The binder covers a stretch of the bacterial chemotaxis protein CheW where several strands lie between loops and short helices. This surface mixes nonpolar side chains with charged ones, and the binder, a miniprotein of 83 residues, lays two helices across it. The structures and binding effects described here are all inferred by computation, and none has been observed.

Target sequence: MVSHSPDENSAERPGRQYLAFQLGGDDYAVDILRVQEIRAWEKATRLPHTPDYVKGVINLRGEIVPIVDLRERFRTGVAEYGPRTVVVVFQVRAHGRQKSVGAVVDAVSDVHLLPDSCISSLPEMEIPVSHDVVAGLATLDDRMLILLDVDRLLSFETQSRNGDEP

Starting binder: SEEELERLYEELEELGDQMWGVIFDLMDELNAVARENSDLSPEGIMAAVEEWYEANYEPIWAEFERLAARFAEVVAEIARLRQ

Modelled complex:
């Protein structure tokens, strides 16, 4: 018997699957249902006069998709481009619309099933990103997984946001 | 006051939404250019996108920067009120 109840039908709500990835030595994740695809990094077509973390656009099967480097957006170390560097294409919902946005990350690792009971609210502890982009925290084995809100990842909020930054 | 902070946080959400609106409108325009040039090579399509952007970016980023400046002002005001 795997639980007091005979199966998962009597448990709290089923968890959601999260795609884990790395930024500057820390582990992050997003709801996999918001992930359109994952592809190897390649140089984007530049758009001058954008913030440095906007790397430009790519043509993804006929769709022009903006590319943002999350390591630069969150200032989590050095944005090096290596063989493990990938672009995760998210579906962002904002302004009554939904569009694809590509995010450069250091590496993608695994997909984790996280029941809601494994996700805690954001504590007052110091974390490397603004609290307003965080959906929650989960602990897997001996590592912390910072759950990000896809719809807030690419807000153009400045680094000078008050009190919410550790 | 609490009422003042609530209004300021609401303004931040509206500004953030409007800033996303500018970005999504830009993407709609770039996608329209790509579709209009779909008979070109992949390189030709991206050259057309790049050309349109270089000709049209100024008012787009001027509006974005206007919103961002107000966003920063509201953030600073919230910080003052919370201290």
């Amino acid at each position: 018997m795997v639980s007091h109840s005979p199966d998962e039908n009597s448990a709290e709500r089923p968890g959601r699957q999260y795609l884990a990835f790395q930024l500057g030595g820390d582990d992050y994740a997003v709801d996999i249902l918001r992930v359109q695809e994952i592809r190897a990094w390649e140089k984007a077509t530049r758009l001058p006069h954008t913030p440095d973390y906007v790397k430009g656009v790519i043509n993804l099967r006929g769709e022009i998709v903006p590319i943002v480097d999350l390591r630069e957006r969150f200032r989590t170390g050095v944005a090096e481009y290596g063989p493990r560097t990938v672009v995760v294409v998210f579906q962002v919902r904002a302004h009554g619309r939904q569009k694809s946005v590509g995010a450069v990350v250091d590496a993608v690792s695994d997909v984790h099933l996280l029941p809601d009971s494994c996700i805690s609210s954001l504590p007052e502890m110091e974390i490397p990103v603004s609290h307003d982009v965080v959906a929650g925290l989960a602990t897997l084995d001996d590592r912390m997984l910072i759950l990000l809100d896809v719809d807030r990842l690419l807000s153009f909020e400045t680094q000078s946001r008050n009190g919410d930054e550790p | 006051s609490e009422e003042e902070l609530e209004r300021l946080y609401e303004e931040l959400e509206e500004l953030g939404d409007q800033m996303w609106g500018v970005i999504f409108d830009l993407m709609d325009e770039l996608n329209a250019v790509a579709r209009e040039n779909s008979d070109l090579s992949p390189e030709g399509i991206m050259a057309a996108v790049e050309e349109w952007y270089e000709a049209n970016y100024e008012p787009i980023w001027a509006e974005f920067e206007r919103l961002a400046a107000r966003f920063a002002e509201v953030v600073a005001e919230i910080a003052r009120l919370r201290q």

Each mutant carries one swap in the binder and is compared with the parent sequence, the best design up to that point.

The first swap is E50Q, in helix 2, where the glutamate rests against target T45. It is predicted to be tolerated, without benefit. Glutamine keeps that contact and adds a hydrogen bond to the backbone of target R46, so the negative charge appears dispensable.

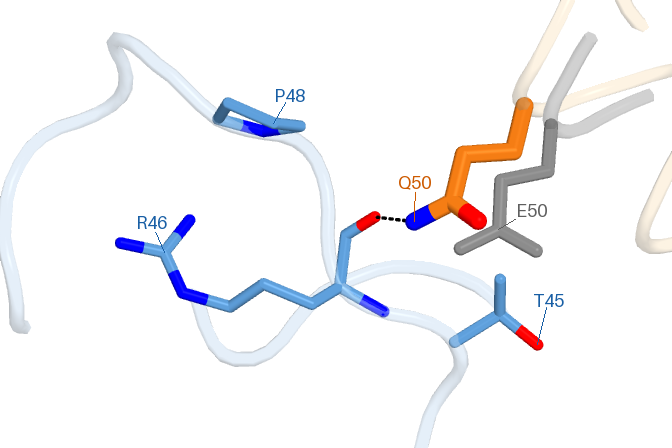
Swap E50Q near target T45, R46 and P48, with the old side chain gray, the new one orange and target residues blue. Each close-up shows one of several predicted models, with close polar atoms joined by dashes; the discussion ignores those that don't recur across predictions.

P42E replaces a helix 2 proline that has no lasting contact with CheW. Computed binding stays level. The glutamate reaches target N59 and hydrogen-bonds to it, but such a bond may only repay the cost of displacing water.

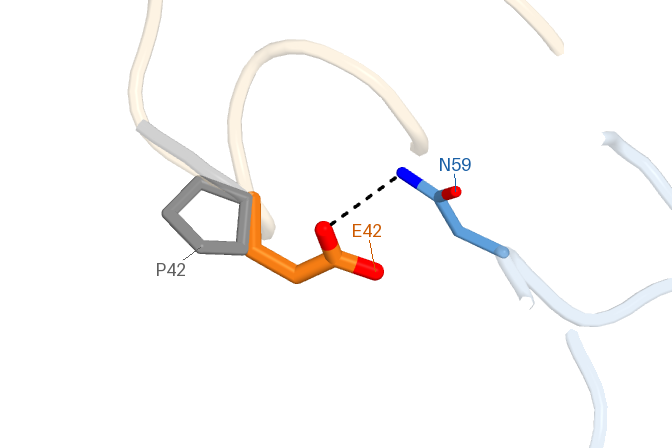
Swap P42E beside target N59.

R82Q alters the end of helix 2, where the arginine holds no stable contact. The swap is predicted to be harmless. Glutamine is equally detached, and binder M19 and F71 lose their contacts with target F156 and E157, respectively, at no apparent cost.

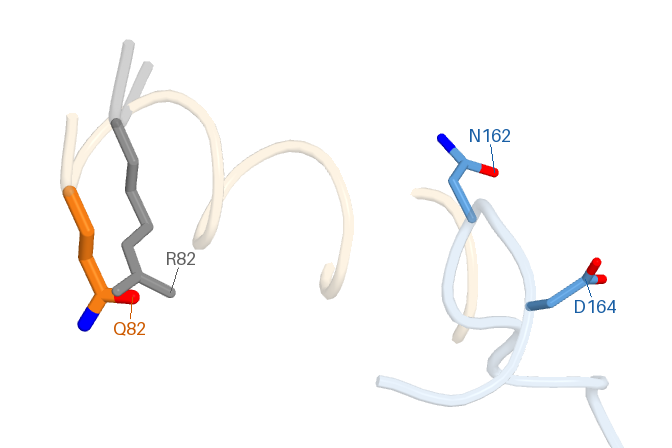
Swap R82Q with target N162 and D164.

In I45M, the outgoing isoleucine of helix 2 only grazes target N59. Expected affinity is unchanged. Methionine reaches no further into the interface, and a new contact between binder W61 and target P51 makes no evident difference.

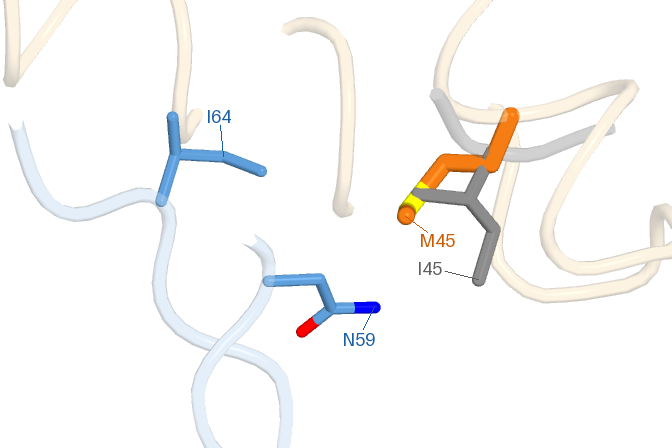
Swap I45M near target N59 and I64.

Y57F removes the hydroxyl from a helix 2 tyrosine that both lies against target H49 and hydrogen-bonds to it. This is predicted to be tolerated. The ring still meets H49, which suggests that the lost bond contributes little.

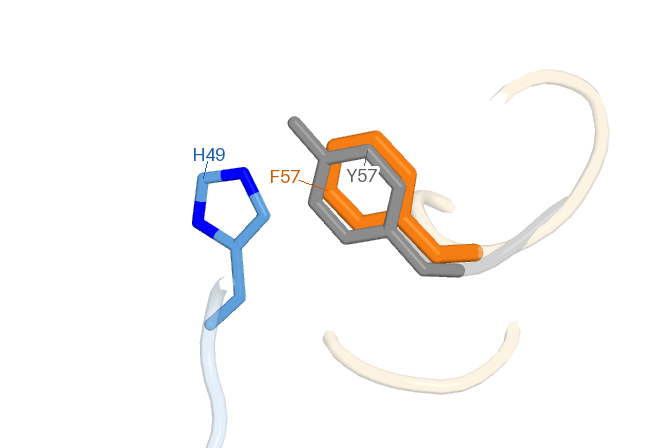
Swap Y57F beside target H49.

Y57R exchanges the same partner of target H49 for a long, positive side chain. Computed binding holds steady. Arginine reproduces both the packing and the hydrogen bond, so an aromatic ring seems unnecessary here.

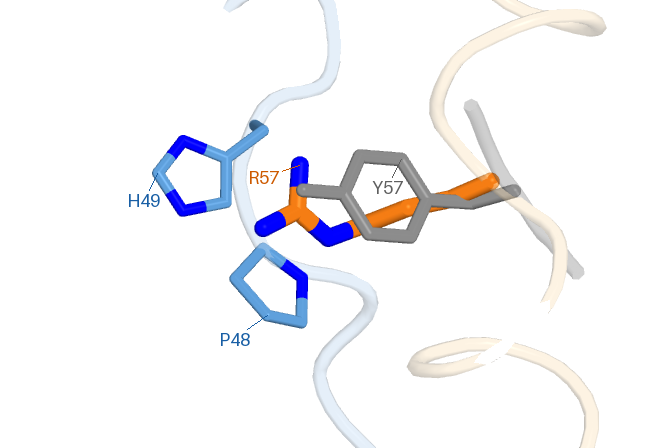
Swap Y57R with target P48 and H49.

W20V shrinks a helix 1 tryptophan that sits against target V92, A94 and L154. The mutant is predicted to bind about as well as the parent sequence. Valine retains A94 and L154 and picks up S155, though it misses V92, and binder D17 lets go of target H95. A smaller nonpolar group may cover enough of this patch.

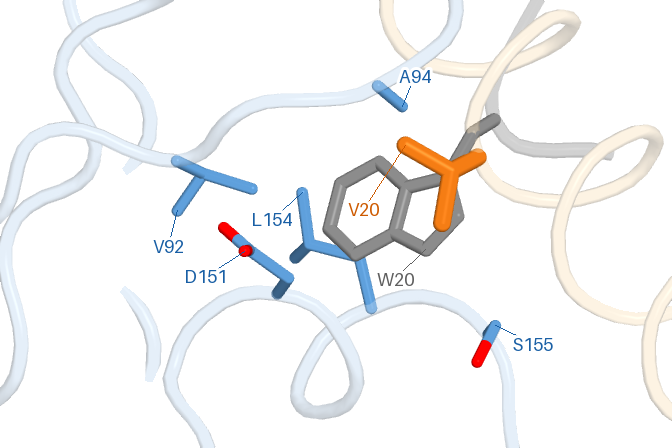
Swap W20V among target V92, A94, D151, L154 and S155.

E50P puts proline in place of the helix 2 glutamate touching target T45. It is predicted to be neither helpful nor harmful. Proline makes no persistent contact, and the binder shifts, losing some contacts and gaining others. Proline often distorts helices, but the interface seems able to adjust.

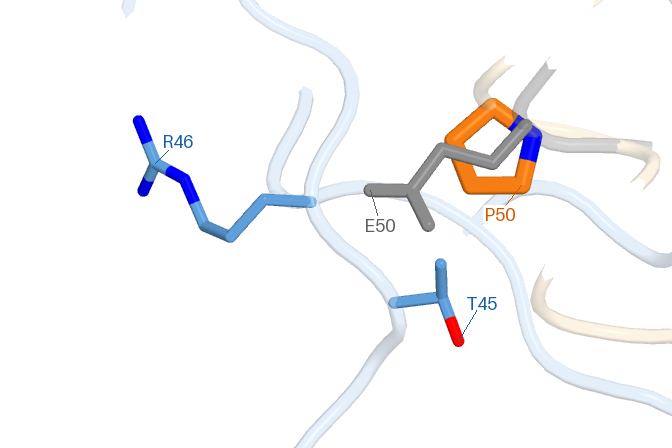
Swap E50P near target T45 and R46.

L12K introduces a charge in helix 1, at a leucine with no regular partner on the target. The swap is expected to enhance affinity. Lysine forms salt bridges with target D132 and E157, while neighbouring binder E13 pairs with target R152. These attractions probably outweigh the repulsion between the lysine and R152. The L12K mutant becomes the parent sequence.

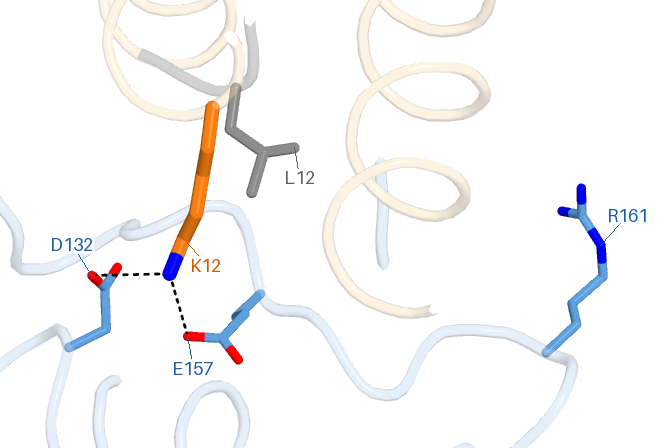
Swap L12K with target D132, E157 and R161.

Y53T shortens a helix 2 tyrosine that lies on target L47 and P48 and hydrogen-bonds to the P48 backbone. Computed binding hardly moves. Threonine touches both residues without the bond, and binder M46 gains contacts with target V57 and I58, perhaps compensating for the lost bulk.

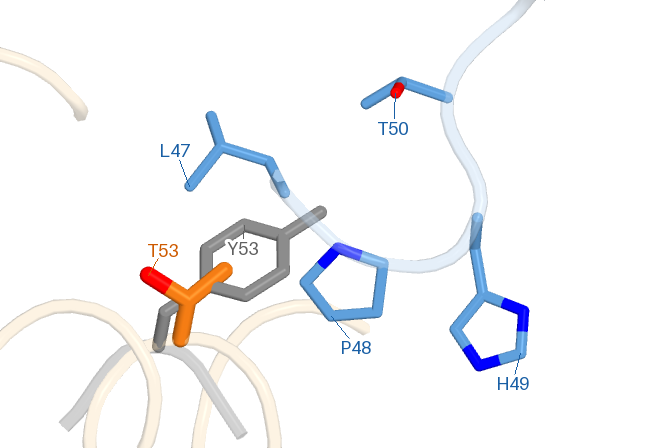
Swap Y53T beside target L47, P48, H49 and T50.

Y53H gives this same neighbour of target L47 and P48 a smaller, polar ring. It is predicted to stabilize the complex. Histidine itself touches only L47, but binder E54 now hydrogen-bonds to target H49, and binder M46 and D17 reach target I58 and A94, respectively. Meanwhile binder K12 loses target E157, and contacts with target F156 thin out. Since threonine brought no gain, size reduction alone is an unlikely explanation; histidine may let the surrounding residues settle better. The parent sequence now carries L12K/Y53H.

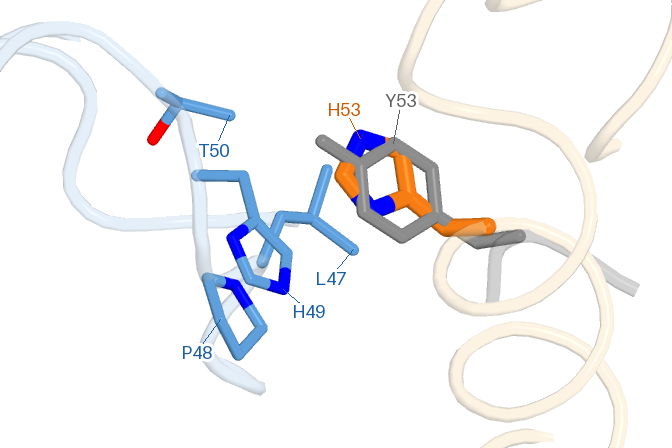
Swap Y53H beside target L47, P48, H49 and T50.

W61T trims a helix 2 tryptophan that covers target T50 and P51. Computed binding goes down. Threonine merely brushes target H49, and further along the helix binder F64 and F71 lose target L154 and S155. A broad ring is probably needed to span the gap to this loop, and the tryptophan stays.

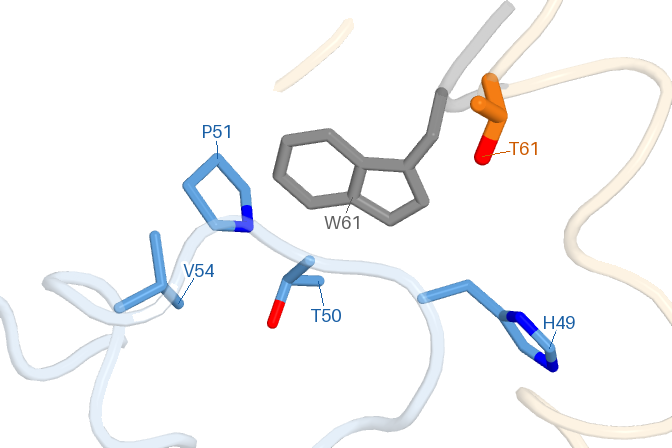
Swap W61T near target H49, T50, P51 and V54.

A76H enlarges an alanine late in helix 2 that does not engage the target. The change is predicted to be harmless. Histidine finds no partner either, as suits a position outside the interface.

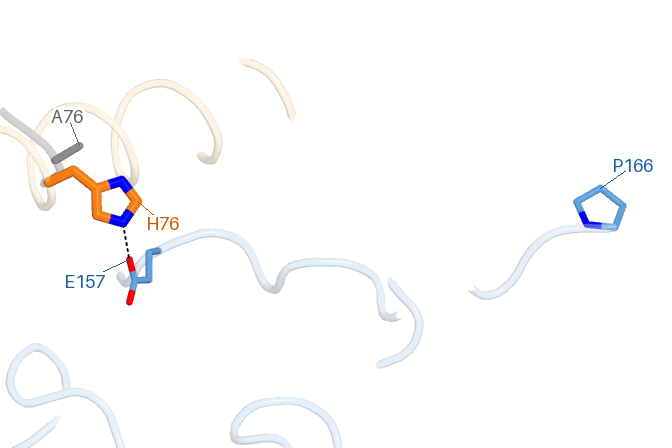
Swap A76H with target E157 and P166.

N31K replaces a helix 1 asparagine that touches target I64 and hydrogen-bonds to its backbone. Expected affinity remains much the same. Lysine turns instead to target E63 and forms a salt bridge, apparently trading one polar interaction for another of similar worth.

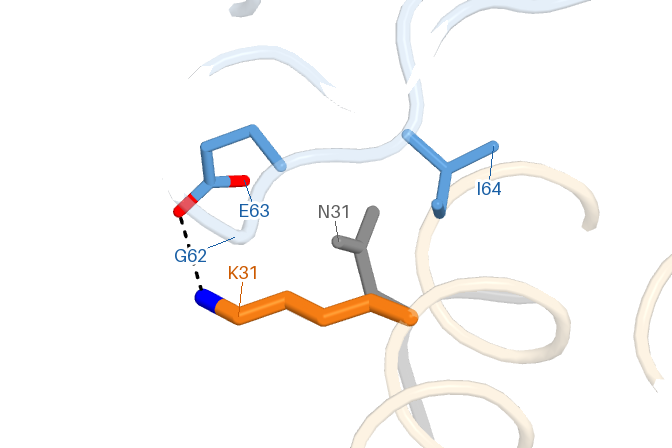
Swap N31K near target G62, E63 and I64.

F24Y adds a hydroxyl to the helix 1 phenylalanine nestled among target V92, A94, R97 and K99. This is predicted to destabilize the complex severely. Tyrosine retains only K99, the binder moves, and the salt bridges from binder K12 and E13 to target D132 and R152 break. The likely cause is that a site lined by nonpolar groups and the hydrocarbon stems of basic residues has neither room nor a partner for the hydroxyl.

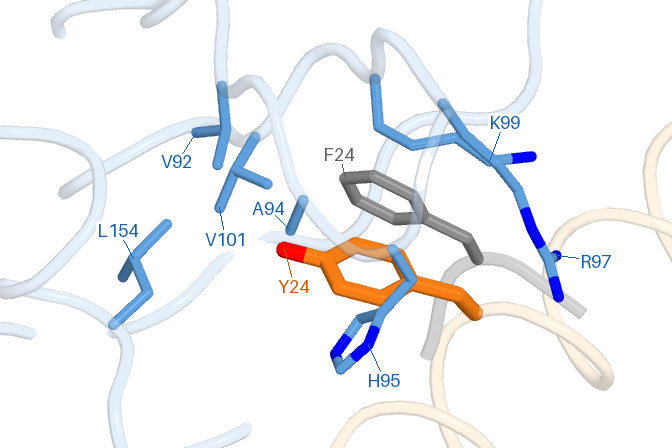
Swap F24Y among target V92, A94, H95, R97, K99, V101 and L154.

Q18W places a large ring in helix 1, where glutamine skims target H95. It is predicted to be tolerated but no more. Tryptophan does lie against H95, yet this contact may be too exposed to add much.

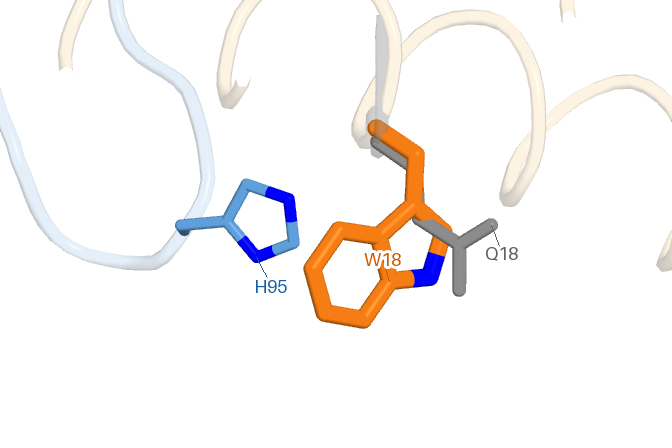
Swap Q18W beside target H95.

F24I substitutes a branched aliphatic side chain for the ring that meets target V92, A94, R97 and K99. The swap is expected to reduce affinity sharply. Isoleucine keeps R97 and K99 but falls short of V92 and A94, and binder D17 loses its hydrogen bonds to target H95. Tyrosine also lost V92 and A94, so the site appears to need the flat shape and reach of phenylalanine as well as its nonpolar tip.

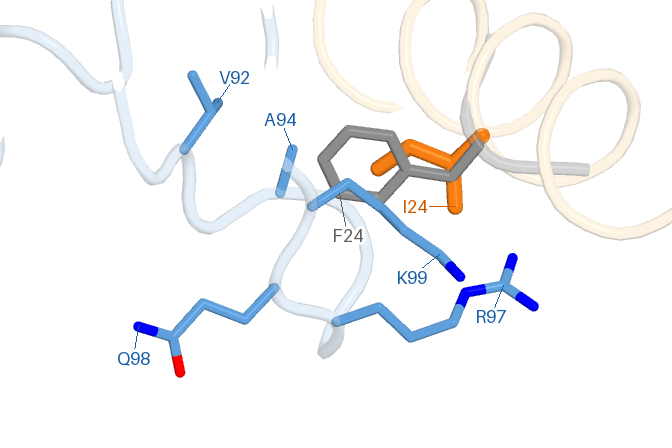
Swap F24I among target V92, A94, R97, Q98 and K99.

F64Y adds a hydroxyl to a helix 2 phenylalanine in contact with target L154. Computed binding is essentially unaltered. The new ring rests on target P51 and hydrogen-bonds to the target's own Y53. Here the hydroxyl finds a partner, which may offset the loss of the L154 contact.

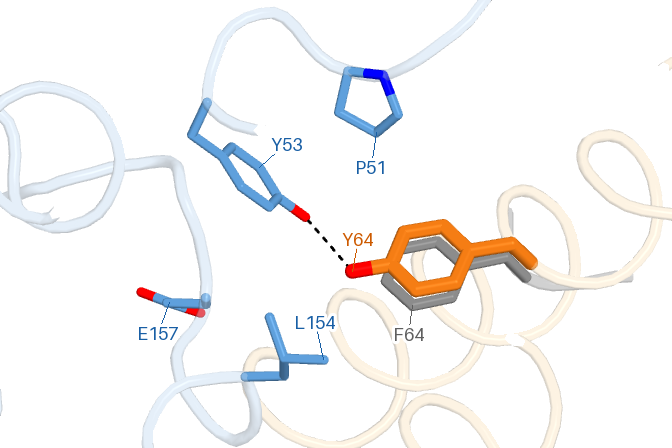
Swap F64Y with target P51, Y53, L154 and E157.

The best design overall is L12K/Y53H. It is predicted to bind far better than the starting binder, with a confidently modelled interface.

Final binder: SEEELERLYEEKEELGDQMWGVIFDLMDELNAVARENSDLSPEGIMAAVEEWHEANYEPIWAEFERLAARFAEVVAEIARLRQ

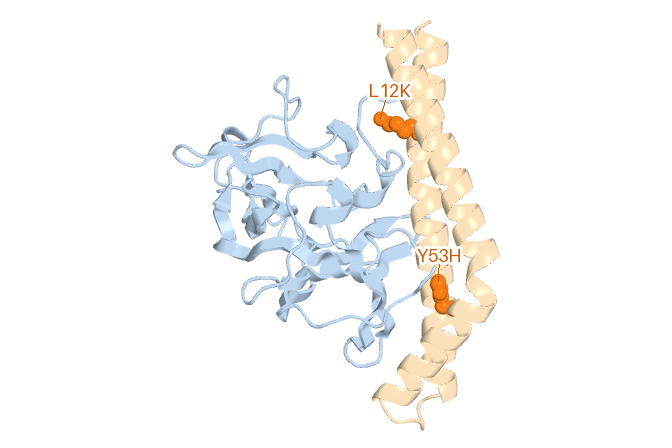
The final complex, with the target pale blue, the binder pale orange and the swapped side chains K12 and H53 as orange spheres.

The predictions favor a binder that keeps phenylalanine at position 24, against target V92, A94, R97 and K99, and a large ring at position 61, over target T50 and P51. They also favor lysine at binder position 12, facing target D132 while binder E13 pairs with target R152, and histidine at binder position 53, beside target L47. Around these, binder D25 and D28 meet the basic R97 and K99 of the target, and binder M27, L30, A34 and M46 cover the region around target V57, I64 and P66, although none of these binder residues is tested by a swap.

Binder position 20 accepts a smaller nonpolar side chain, and positions 31, 50, 57 and 64 also allow alternatives. Extra contacts at the margins, as from binder positions 18 and 42, bring no predicted gain. The changes to avoid are a hydroxyl-tipped ring or a shorter, branched side chain at position 24, and a small polar residue at position 61.